# Designing a minibinder for a ChrR-like cupin domain

The starting design was an 85-residue helical minibinder, modelled against a bacterial ChrR-like cupin domain-containing protein.

Target sequence: MKSFVTYWNPLDLENSDKWEEIEGSNGQLWQLTLAIDSETGDYTRLTKFVNGANTEKFGAKNHNYPEEILILCGRLYDAAFDQWLSAGYYASRPPGEVHGPFIADGECIVLEISYPSQLSTVN

Starting binder sequence: QDNVDMAELFEEAMRYDPELRDMFENLSPSQKEQFIAMMRHQGQHIVDEYRRQFPDNPDVDPDNPDFIRFLADYFKDMIFNMLIP

Folding the sequences together gives this model.
């Protein structure tokens, strides 16, 4: 079961020091884990793309588990779909769905709700 | 179900592949916690996938070069895919 958290605002400036850089991103990508199941690795996480961030060096991704995402602000280009995603876009990704690399226009924050406990045994 | 200590096998994989060790050590504390939980939870799935790909060499032993190479590659892919939304 994911960890329990009382109401707080991770986007508040007082919490800016809690964000952690993704290694190798050259300051472009930052993450903040909101909740985790320590037994399964199921997670709820925010990822921040600074304006102009480009994840080409990380390549396209797929997960062997389902993931939901919601764009909270900014715009994010997904090269696998050839599509710009503005704030409000939601996806429920099946295991194995290829996505990225990404380019951000403006500071973009993505909410991720991911379920490693539901990994696909197909393929 | 095999009684495999995936944490011990991960340590062996990092000794085998310094790139894997660097990738793991560069994870943030929360990312390390997330990876360790995923790795331990998926242990049997990883063994099953190895045996599917190497049916003629099924030993899950760090001294088996096919197995330890498979593990190192699997863990690097797991870390890599975990980082980006």
């Amino acid at each position: 079961m994911k960890s329990f958290v009382t109401y707080w605002n991770p986007l508040d400036l007082e919490n800016s020091d809690k964000w952690e850089e993704i290694e190798g991103s050259n300051g472009q990508l930052w993450q903040l884990t909101l909740a985790i199941d320590s037994e399964t690795g199921d997670y709820t996480r925010l990822t921040k793309f600074v304006n102009g961030a480009n994840t080409e060096k990380f390549g396209a991704k797929n997960h062997n588990y389902p993931e939901e995402i919601l764009i909270l602000c900014g715009r994010l280009y997904d090269a696998a779909f050839d599509q710009w995603l503005s704030a409000g876009y939601y996806a429920s990704r099946p295991p194995g769905e290829v996505h990225g690399p990404f380019i951000a226009d403006g500071e973009c924050i993505v909410l991720e709700i991911s379920y490693p406990s539901q990994l696909s045994t197909v393929n | 179900q095999d009684n495999v200590d995936m944490a011990e096998l991960f340590e062996e994989a990092m000794r085998y592949d310094p790139e894997l060790r660097d990738m793991f050590e560069n994870l943030s504390p929360s990312q390390k916690e997330q990876f360790i939980a995923m790795m331990r939870h998926q242990g049997q799935h990883i063994v099953d996938e190895y045996r599917r790909q190497f049916p003629d060499n099924p030993d899950v032993d760090p001294d088996n070069p096919d197995f330890i190479r498979f593990l190192a590659d699997y863990f690097k892919d797991m870390i890599f895919n975990m980082l980006i939304p």

The binder's third helix lay along the target, with Gln34 against target Ile36 and Tyr43, and Met38, His41, Gln42 and His45 following the target loop from Pro116 to Thr121. Binder Ser28 and Ser30 both hydrogen-bonded to target Glu20. The end of the fourth helix made backbone hydrogen bonds to the target, then led into a short tail where binder Ile84 touched target Phe58, Lys61 and Phe102, and binder Pro85 rested on target Thr47, Phe49 and Glu112.

All structures and outcomes here were computed rather than measured, with each mutation judged by how a structure prediction model rated the interface. Each design was made from the best one so far, called the parent.

1. Binder Pro29 to Ala and Asn81 to Val together scored level with the starting design. Pro29, in the third helix, had only grazed target Glu20, and alanine made no lasting contact. In the fourth helix, Val81 leaned on target His63, while its backbone hydrogen bond moved from that residue to target Lys61. Some contacts with target Glu20 and Gln31 disappeared, and neither mutation was kept.

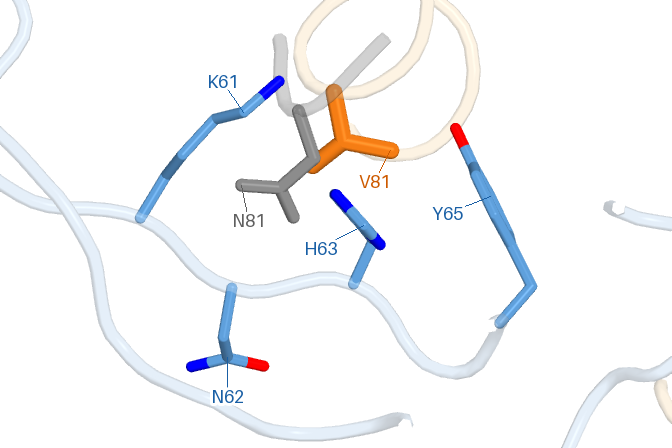
Binder Asn81 to Val, with the old side chain in gray, the new one in orange, and target Lys61, Asn62, His63 and Tyr65 in blue. Only one of the repeated predictions is pictured each time, with dashes for its possible hydrogen bonds; the text counts only contacts that most of the models share.

2. Changing binder Phe80 to Ser, in the fourth helix, left predicted binding about the same. The ring had lain against target Phe58 and Lys61, whereas serine offered only a hydrogen bond to Lys61. That aromatic packing was apparently replaceable, but the parent stayed as it was.

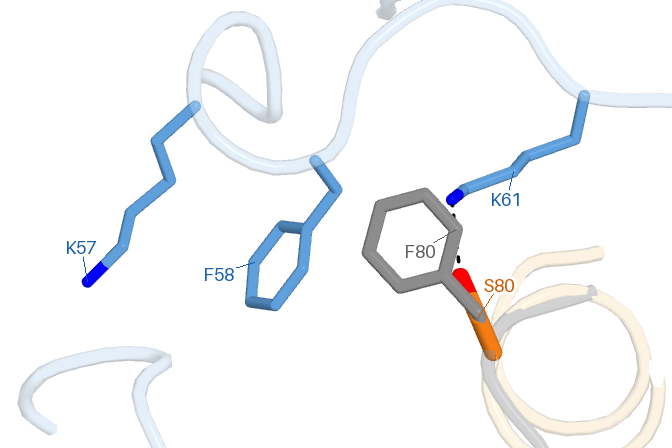
Binder Phe80 to Ser, beside target Lys57, Phe58 and Lys61.

3. Binder Gln31 to Tyr, in the third helix, scored neither above nor below the parent. Both side chains hydrogen-bonded to the target's own Gln31. The bulkier tyrosine found no new partner, and nearby binder residues lost packing against target Glu20, Tyr43 and Ser38. Glutamine was retained.

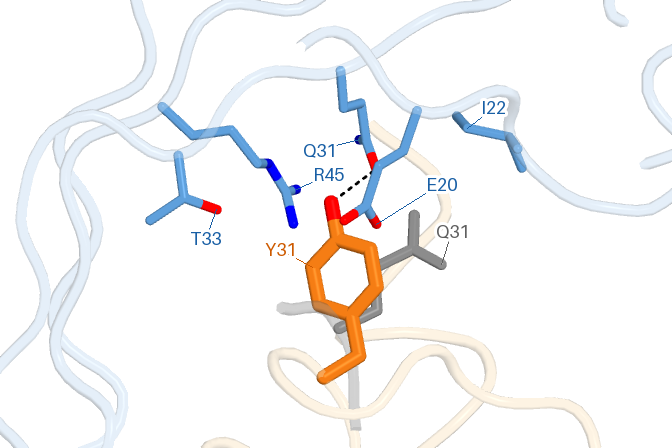
Binder Gln31 to Tyr, with target Glu20, Ile22, Gln31, Thr33 and Arg45.

4. With binder His45 to Leu, farther along the third helix, predicted binding hardly moved. Leucine covered target Leu119 and Thr121 as histidine had, suggesting that this contact did not depend on the ring's polar atoms. The mutation was set aside.

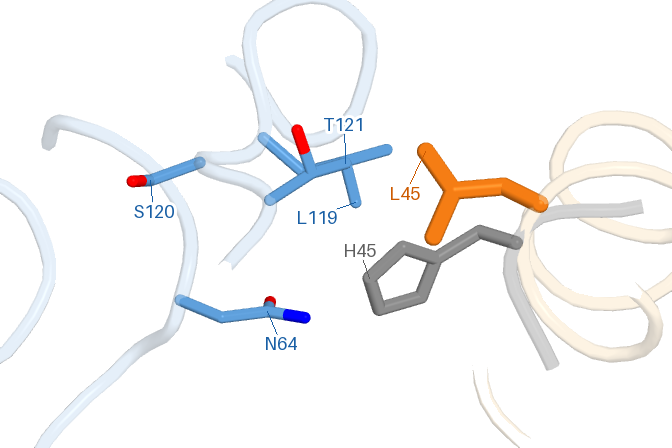
Binder His45 to Leu, near target Asn64, Leu119, Ser120 and Thr121.

5. Binder His41 to Tyr and Pro85 to Ile gave stronger predicted binding, and this design became the parent. In the third helix, Tyr41 kept histidine's contacts with target Thr40 and Ser117. At the tail, Ile85 retained proline's partners, reached the hydrophobic target residues Phe102 and Val110, and added backbone hydrogen bonds to target His63 and Arg93. Elsewhere, binder Gln34 gained a hydrogen bond to target Arg45. A branched side chain without proline's backbone constraint plausibly fitted the pocket better, although the gain cannot be assigned to either mutation alone.

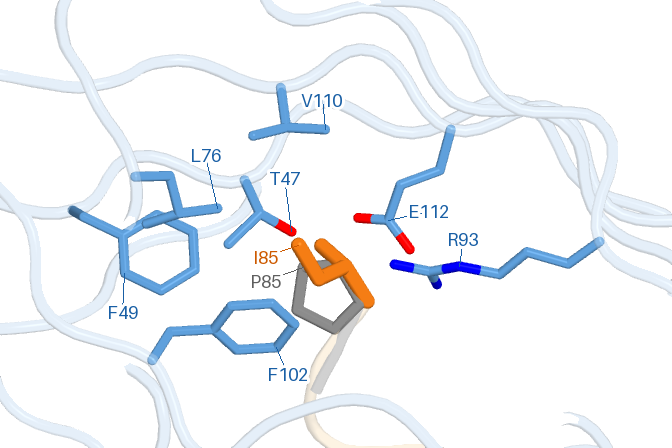
Binder Pro85 to Ile, among target Thr47, Phe49, Arg93, Phe102, Val110 and Glu112.

6. Binder Glu49 to Gln scored on a par with the new parent and was not kept. Neither side chain at this third-helix position held a steady contact with the target, which may be why removing the negative charge mattered so little.

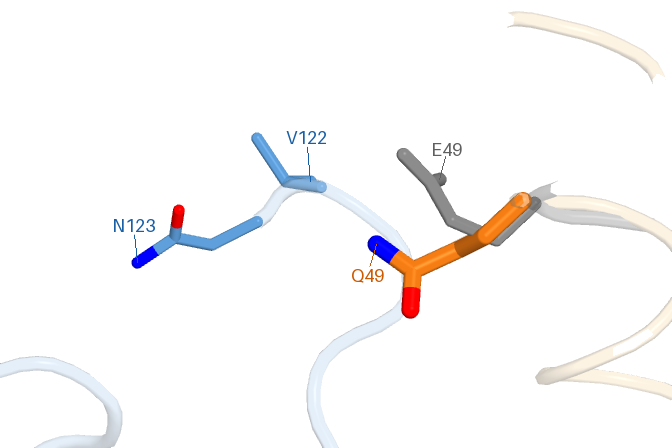
Binder Glu49 to Gln, shown with target Val122 and Asn123.

7. Pairing binder Pro29 to Asn with Glu49 to Ile weakened predicted binding, so both were dropped. Position 29 still just brushed target Glu20, and position 49 still had no consistent partner. The losses appeared elsewhere, between binder Asn81 and target Asn62 and between binder Ile84 and target Thr55. Contacts at the two mutated third-helix sites did not explain the result.

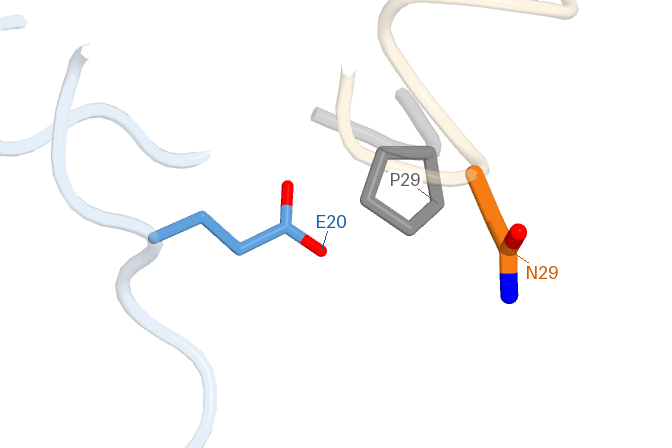
Binder Pro29 to Asn, next to target Glu20.

8. Binder Leu83 to Ile, at the end of the fourth helix, scored above the parent and was carried forward. The backbone hydrogen bond to target Gln31 remained, and the side chain now packed against target Phe58. The two amino acids are the same size, so moving the branch closer to the backbone probably put nonpolar surface within reach of that ring.

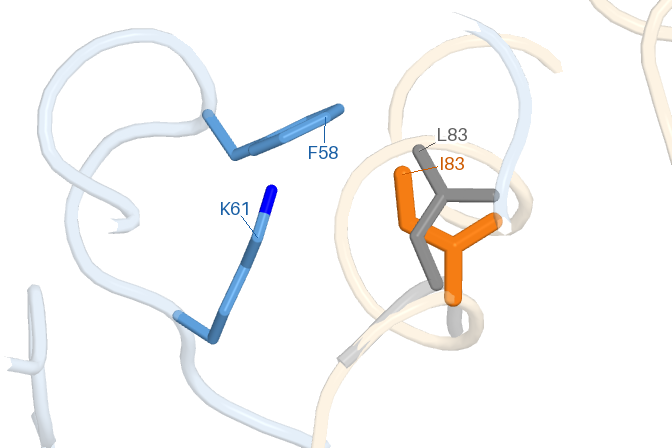
Binder Leu83 to Ile, with target Phe58 and Lys61.

9. Predicted binding was weaker after binder Ser30 to His, near the start of the third helix. Serine had hydrogen-bonded to target Glu20 through both side chain and backbone. Histidine kept a side-chain bond and added packing against target Glu20 and Thr33, but lost the backbone bond. A small residue may let the glutamate approach the helix more closely, and serine stayed.

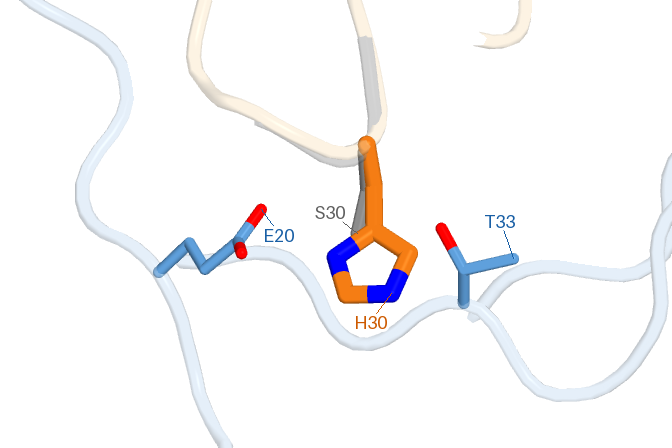
Binder Ser30 to His, beside target Glu20 and Thr33.

10. Binder Ile85 to Glu scored below the parent and was discarded. The terminal side chain gave up the pocket around target Phe49, Phe102 and Val110, and instead hydrogen-bonded to target Tyr43, Tyr65 and Ser114. This placed its negative charge near target Glu67, and the backbone bonds to target His63 and Arg93 were gone. Those losses and the charge repulsion likely outweighed the new polar contacts.

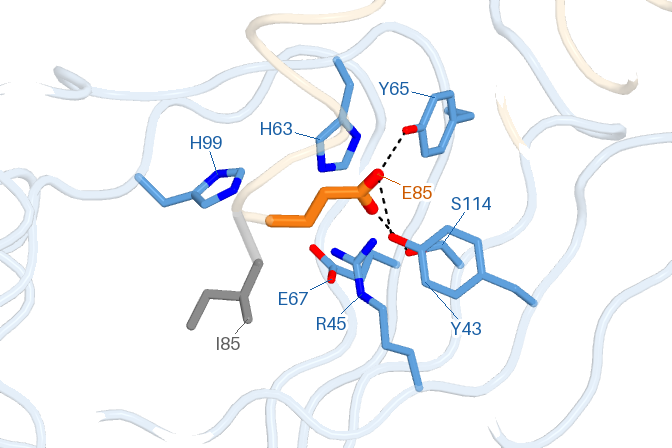
Binder Ile85 to Glu, among target Tyr43, His63, Tyr65, Glu67, His99 and Ser114.

11. Binder Ser28 to Lys, in the loop before the third helix, made predicted binding far weaker. Lysine formed a salt bridge with target Glu23 but lacked serine's hydrogen bond to target Glu20. Farther away, binder Ile83 lost target Phe58, binder Ile84 lost target Phe102, and binder Gln34 lost its bond to target Thr33. Despite the complementary charge, the long side chain may have shifted how the binder sat. The parent kept serine.

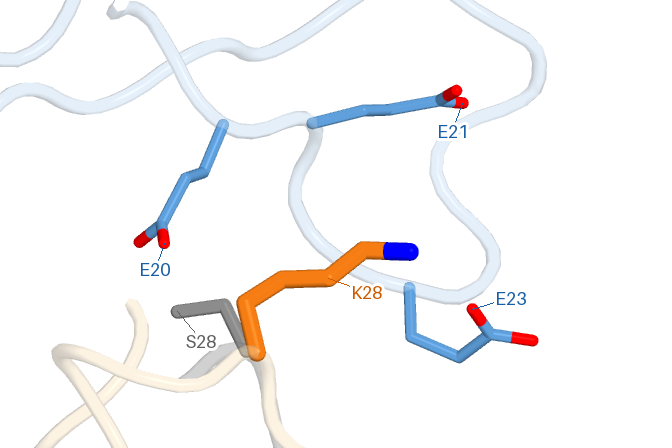
Binder Ser28 to Lys, near target Glu20, Glu21 and Glu23.

12. The design with binder Ile85 to Phe fell below the parent and was not retained. The ring touched everything isoleucine had packed against, plus target Ile69 and Leu76, yet the backbone hydrogen bonds to target His63 and Arg93 disappeared. The pocket seemed to admit a larger side chain only at the expense of the tail's backbone placement.

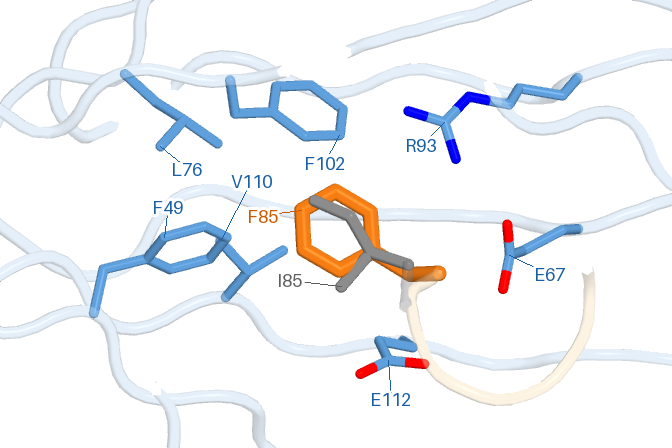
Binder Ile85 to Phe, with target Phe49, Leu76, Arg93, Phe102, Val110 and Glu112.

13. Binder Gln34 to Ile strengthened predicted binding and produced a new parent. This third-helix position gave up hydrogen bonds to target Thr33 and Arg45 while staying against target Ile36 and Tyr43. A nonpolar side chain probably suited those two strand residues better, since a partly buried amide's hydrogen bonds do not always repay the cost of shedding water.

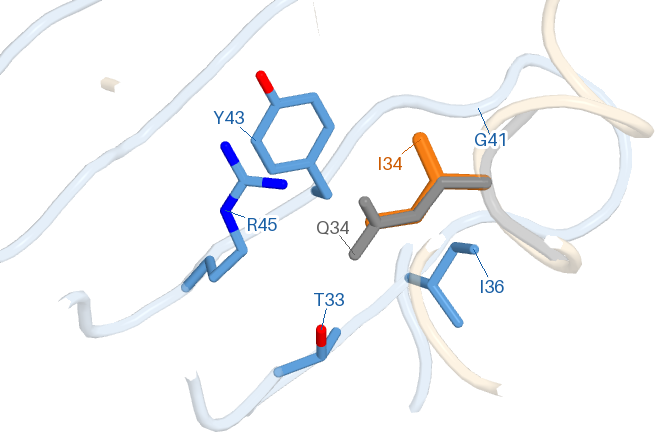
Binder Gln34 to Ile, alongside target Thr33, Ile36, Tyr43 and Arg45.

14. Binder Asn26 to Arg, in the second helix, made no clear difference to predicted binding. Arginine rested against target Glu23 as asparagine had, and the opposite charges formed no salt bridge in the model. The parent was unchanged.

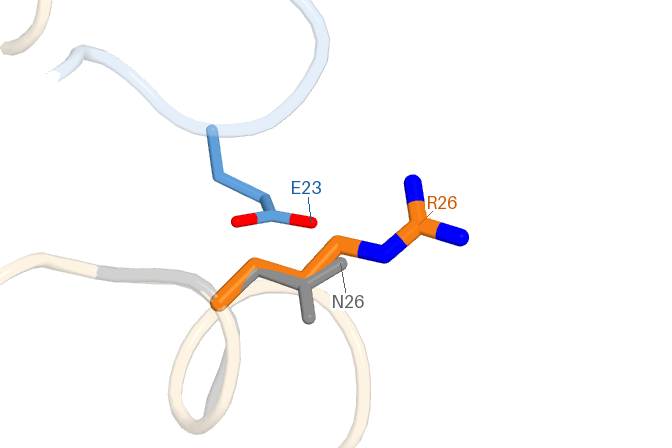
Binder Asn26 to Arg, beside target Glu23.

15. Binder Ser28 to Arg with Gln42 to Ile scored far below the parent, and neither was kept. In the third helix, Ile42 preserved the contact with target Leu119. In the loop, Arg28 touched target Glu20 and Glu21 without serine's hydrogen bond. Binder Ser30 also lost its backbone bond to target Glu20, and binder Met38 and Ile84 lost target Tyr65 and Phe102, respectively. The resemblance to the lysine design suggested trouble at position 28, though these two mutations were not tested separately.

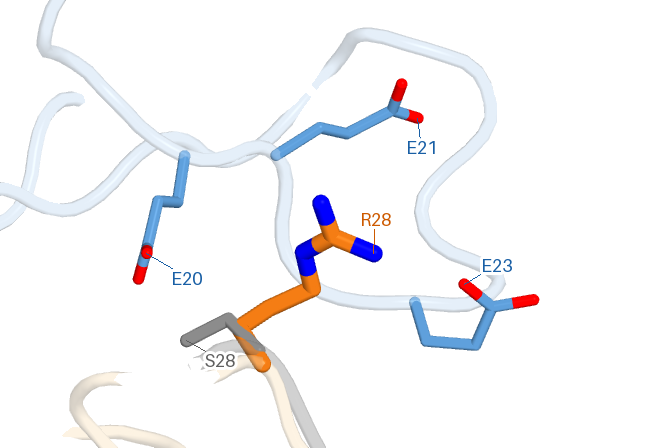
Binder Ser28 to Arg, with target Glu20, Glu21 and Glu23.

16. Predicted binding held steady with binder Ser28 to Asn and Ile84 to Met. Asn28 stayed against target Glu20 but hydrogen-bonded to the backbone of target Glu21 instead. In the tail, Met84 exchanged target Phe102 for Ile22 and kept its other partners. A short, neutral hydrogen-bonding residue may be tolerated at position 28, although the two mutations could also have offset each other. Neither was adopted.

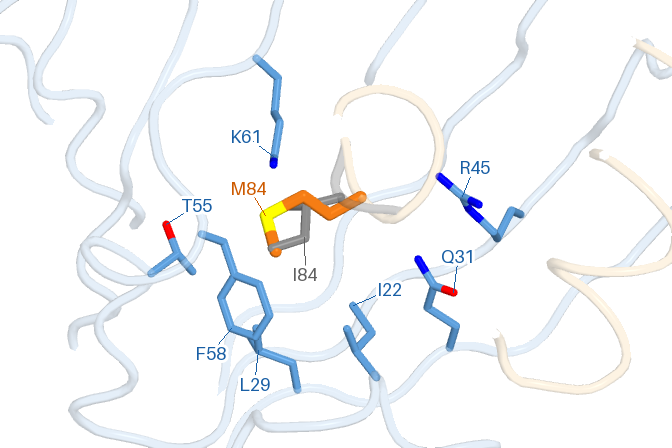
Binder Ile84 to Met, among target Ile22, Thr55, Phe58 and Lys61.

17. Binder Gln42 to Trp scored about the same as the parent and was not carried forward. From the third helix, the large ring kept target Leu119, spread onto target Asn64, Tyr65 and Pro116, and hydrogen-bonded to that proline's backbone. The contacts did not explain why this broader footprint brought no gain.

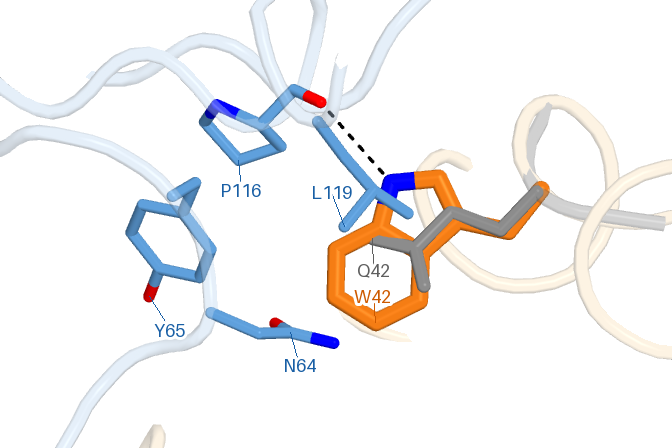
Binder Gln42 to Trp, near target Asn64, Tyr65, Pro116 and Leu119.

The best design overall was design 13, carrying Gln34 to Ile, His41 to Tyr, Leu83 to Ile and Pro85 to Ile. It scored far above the starting design, and its interface was predicted with confidence.

Final binder sequence: QDNVDMAELFEEAMRYDPELRDMFENLSPSQKEIFIAMMRYQGQHIVDEYRRQFPDNPDVDPDNPDFIRFLADYFKDMIFNMIII

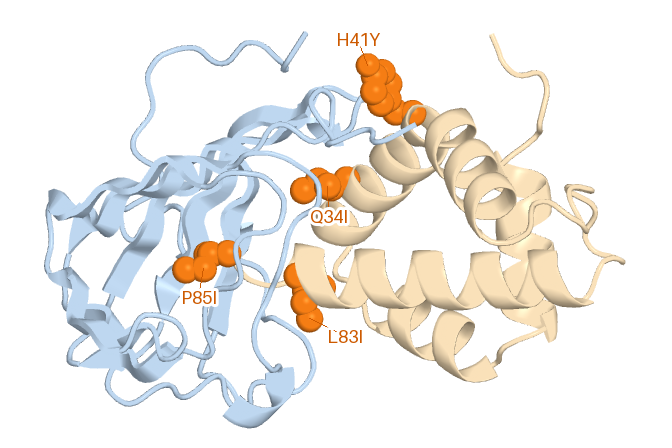
The whole final complex, with the target in pale blue, the binder in pale orange, and side chains that differ from the start as orange spheres.

Against this target, the predictions favored a hydrophobic end to the binder chain, held by backbone hydrogen bonds. Binder Ile85 reached target Phe49, Phe102 and Val110 while its backbone bonded to target His63, Arg93 and His99, and both an acidic and an aromatic replacement scored lower. Binder Ile83 and Ile84 lay against target Phe58, with isoleucine preferred over leucine at position 83.

Along the binder's third helix, the predictions favored a branched nonpolar residue at position 34, facing target Ile36 and Tyr43. Binder Tyr41 was compatible with the interface, though never tested alone. Single substitutions at binder positions 26, 31, 42, 45, 49 and 80 changed little.

Beside target Glu20, the predictions favored small, neutral hydrogen-bonding residues, with serine at binder positions 28 and 30. They argued against histidine at 30 and long, positively charged side chains at 28, even though the target loop facing them is acidic.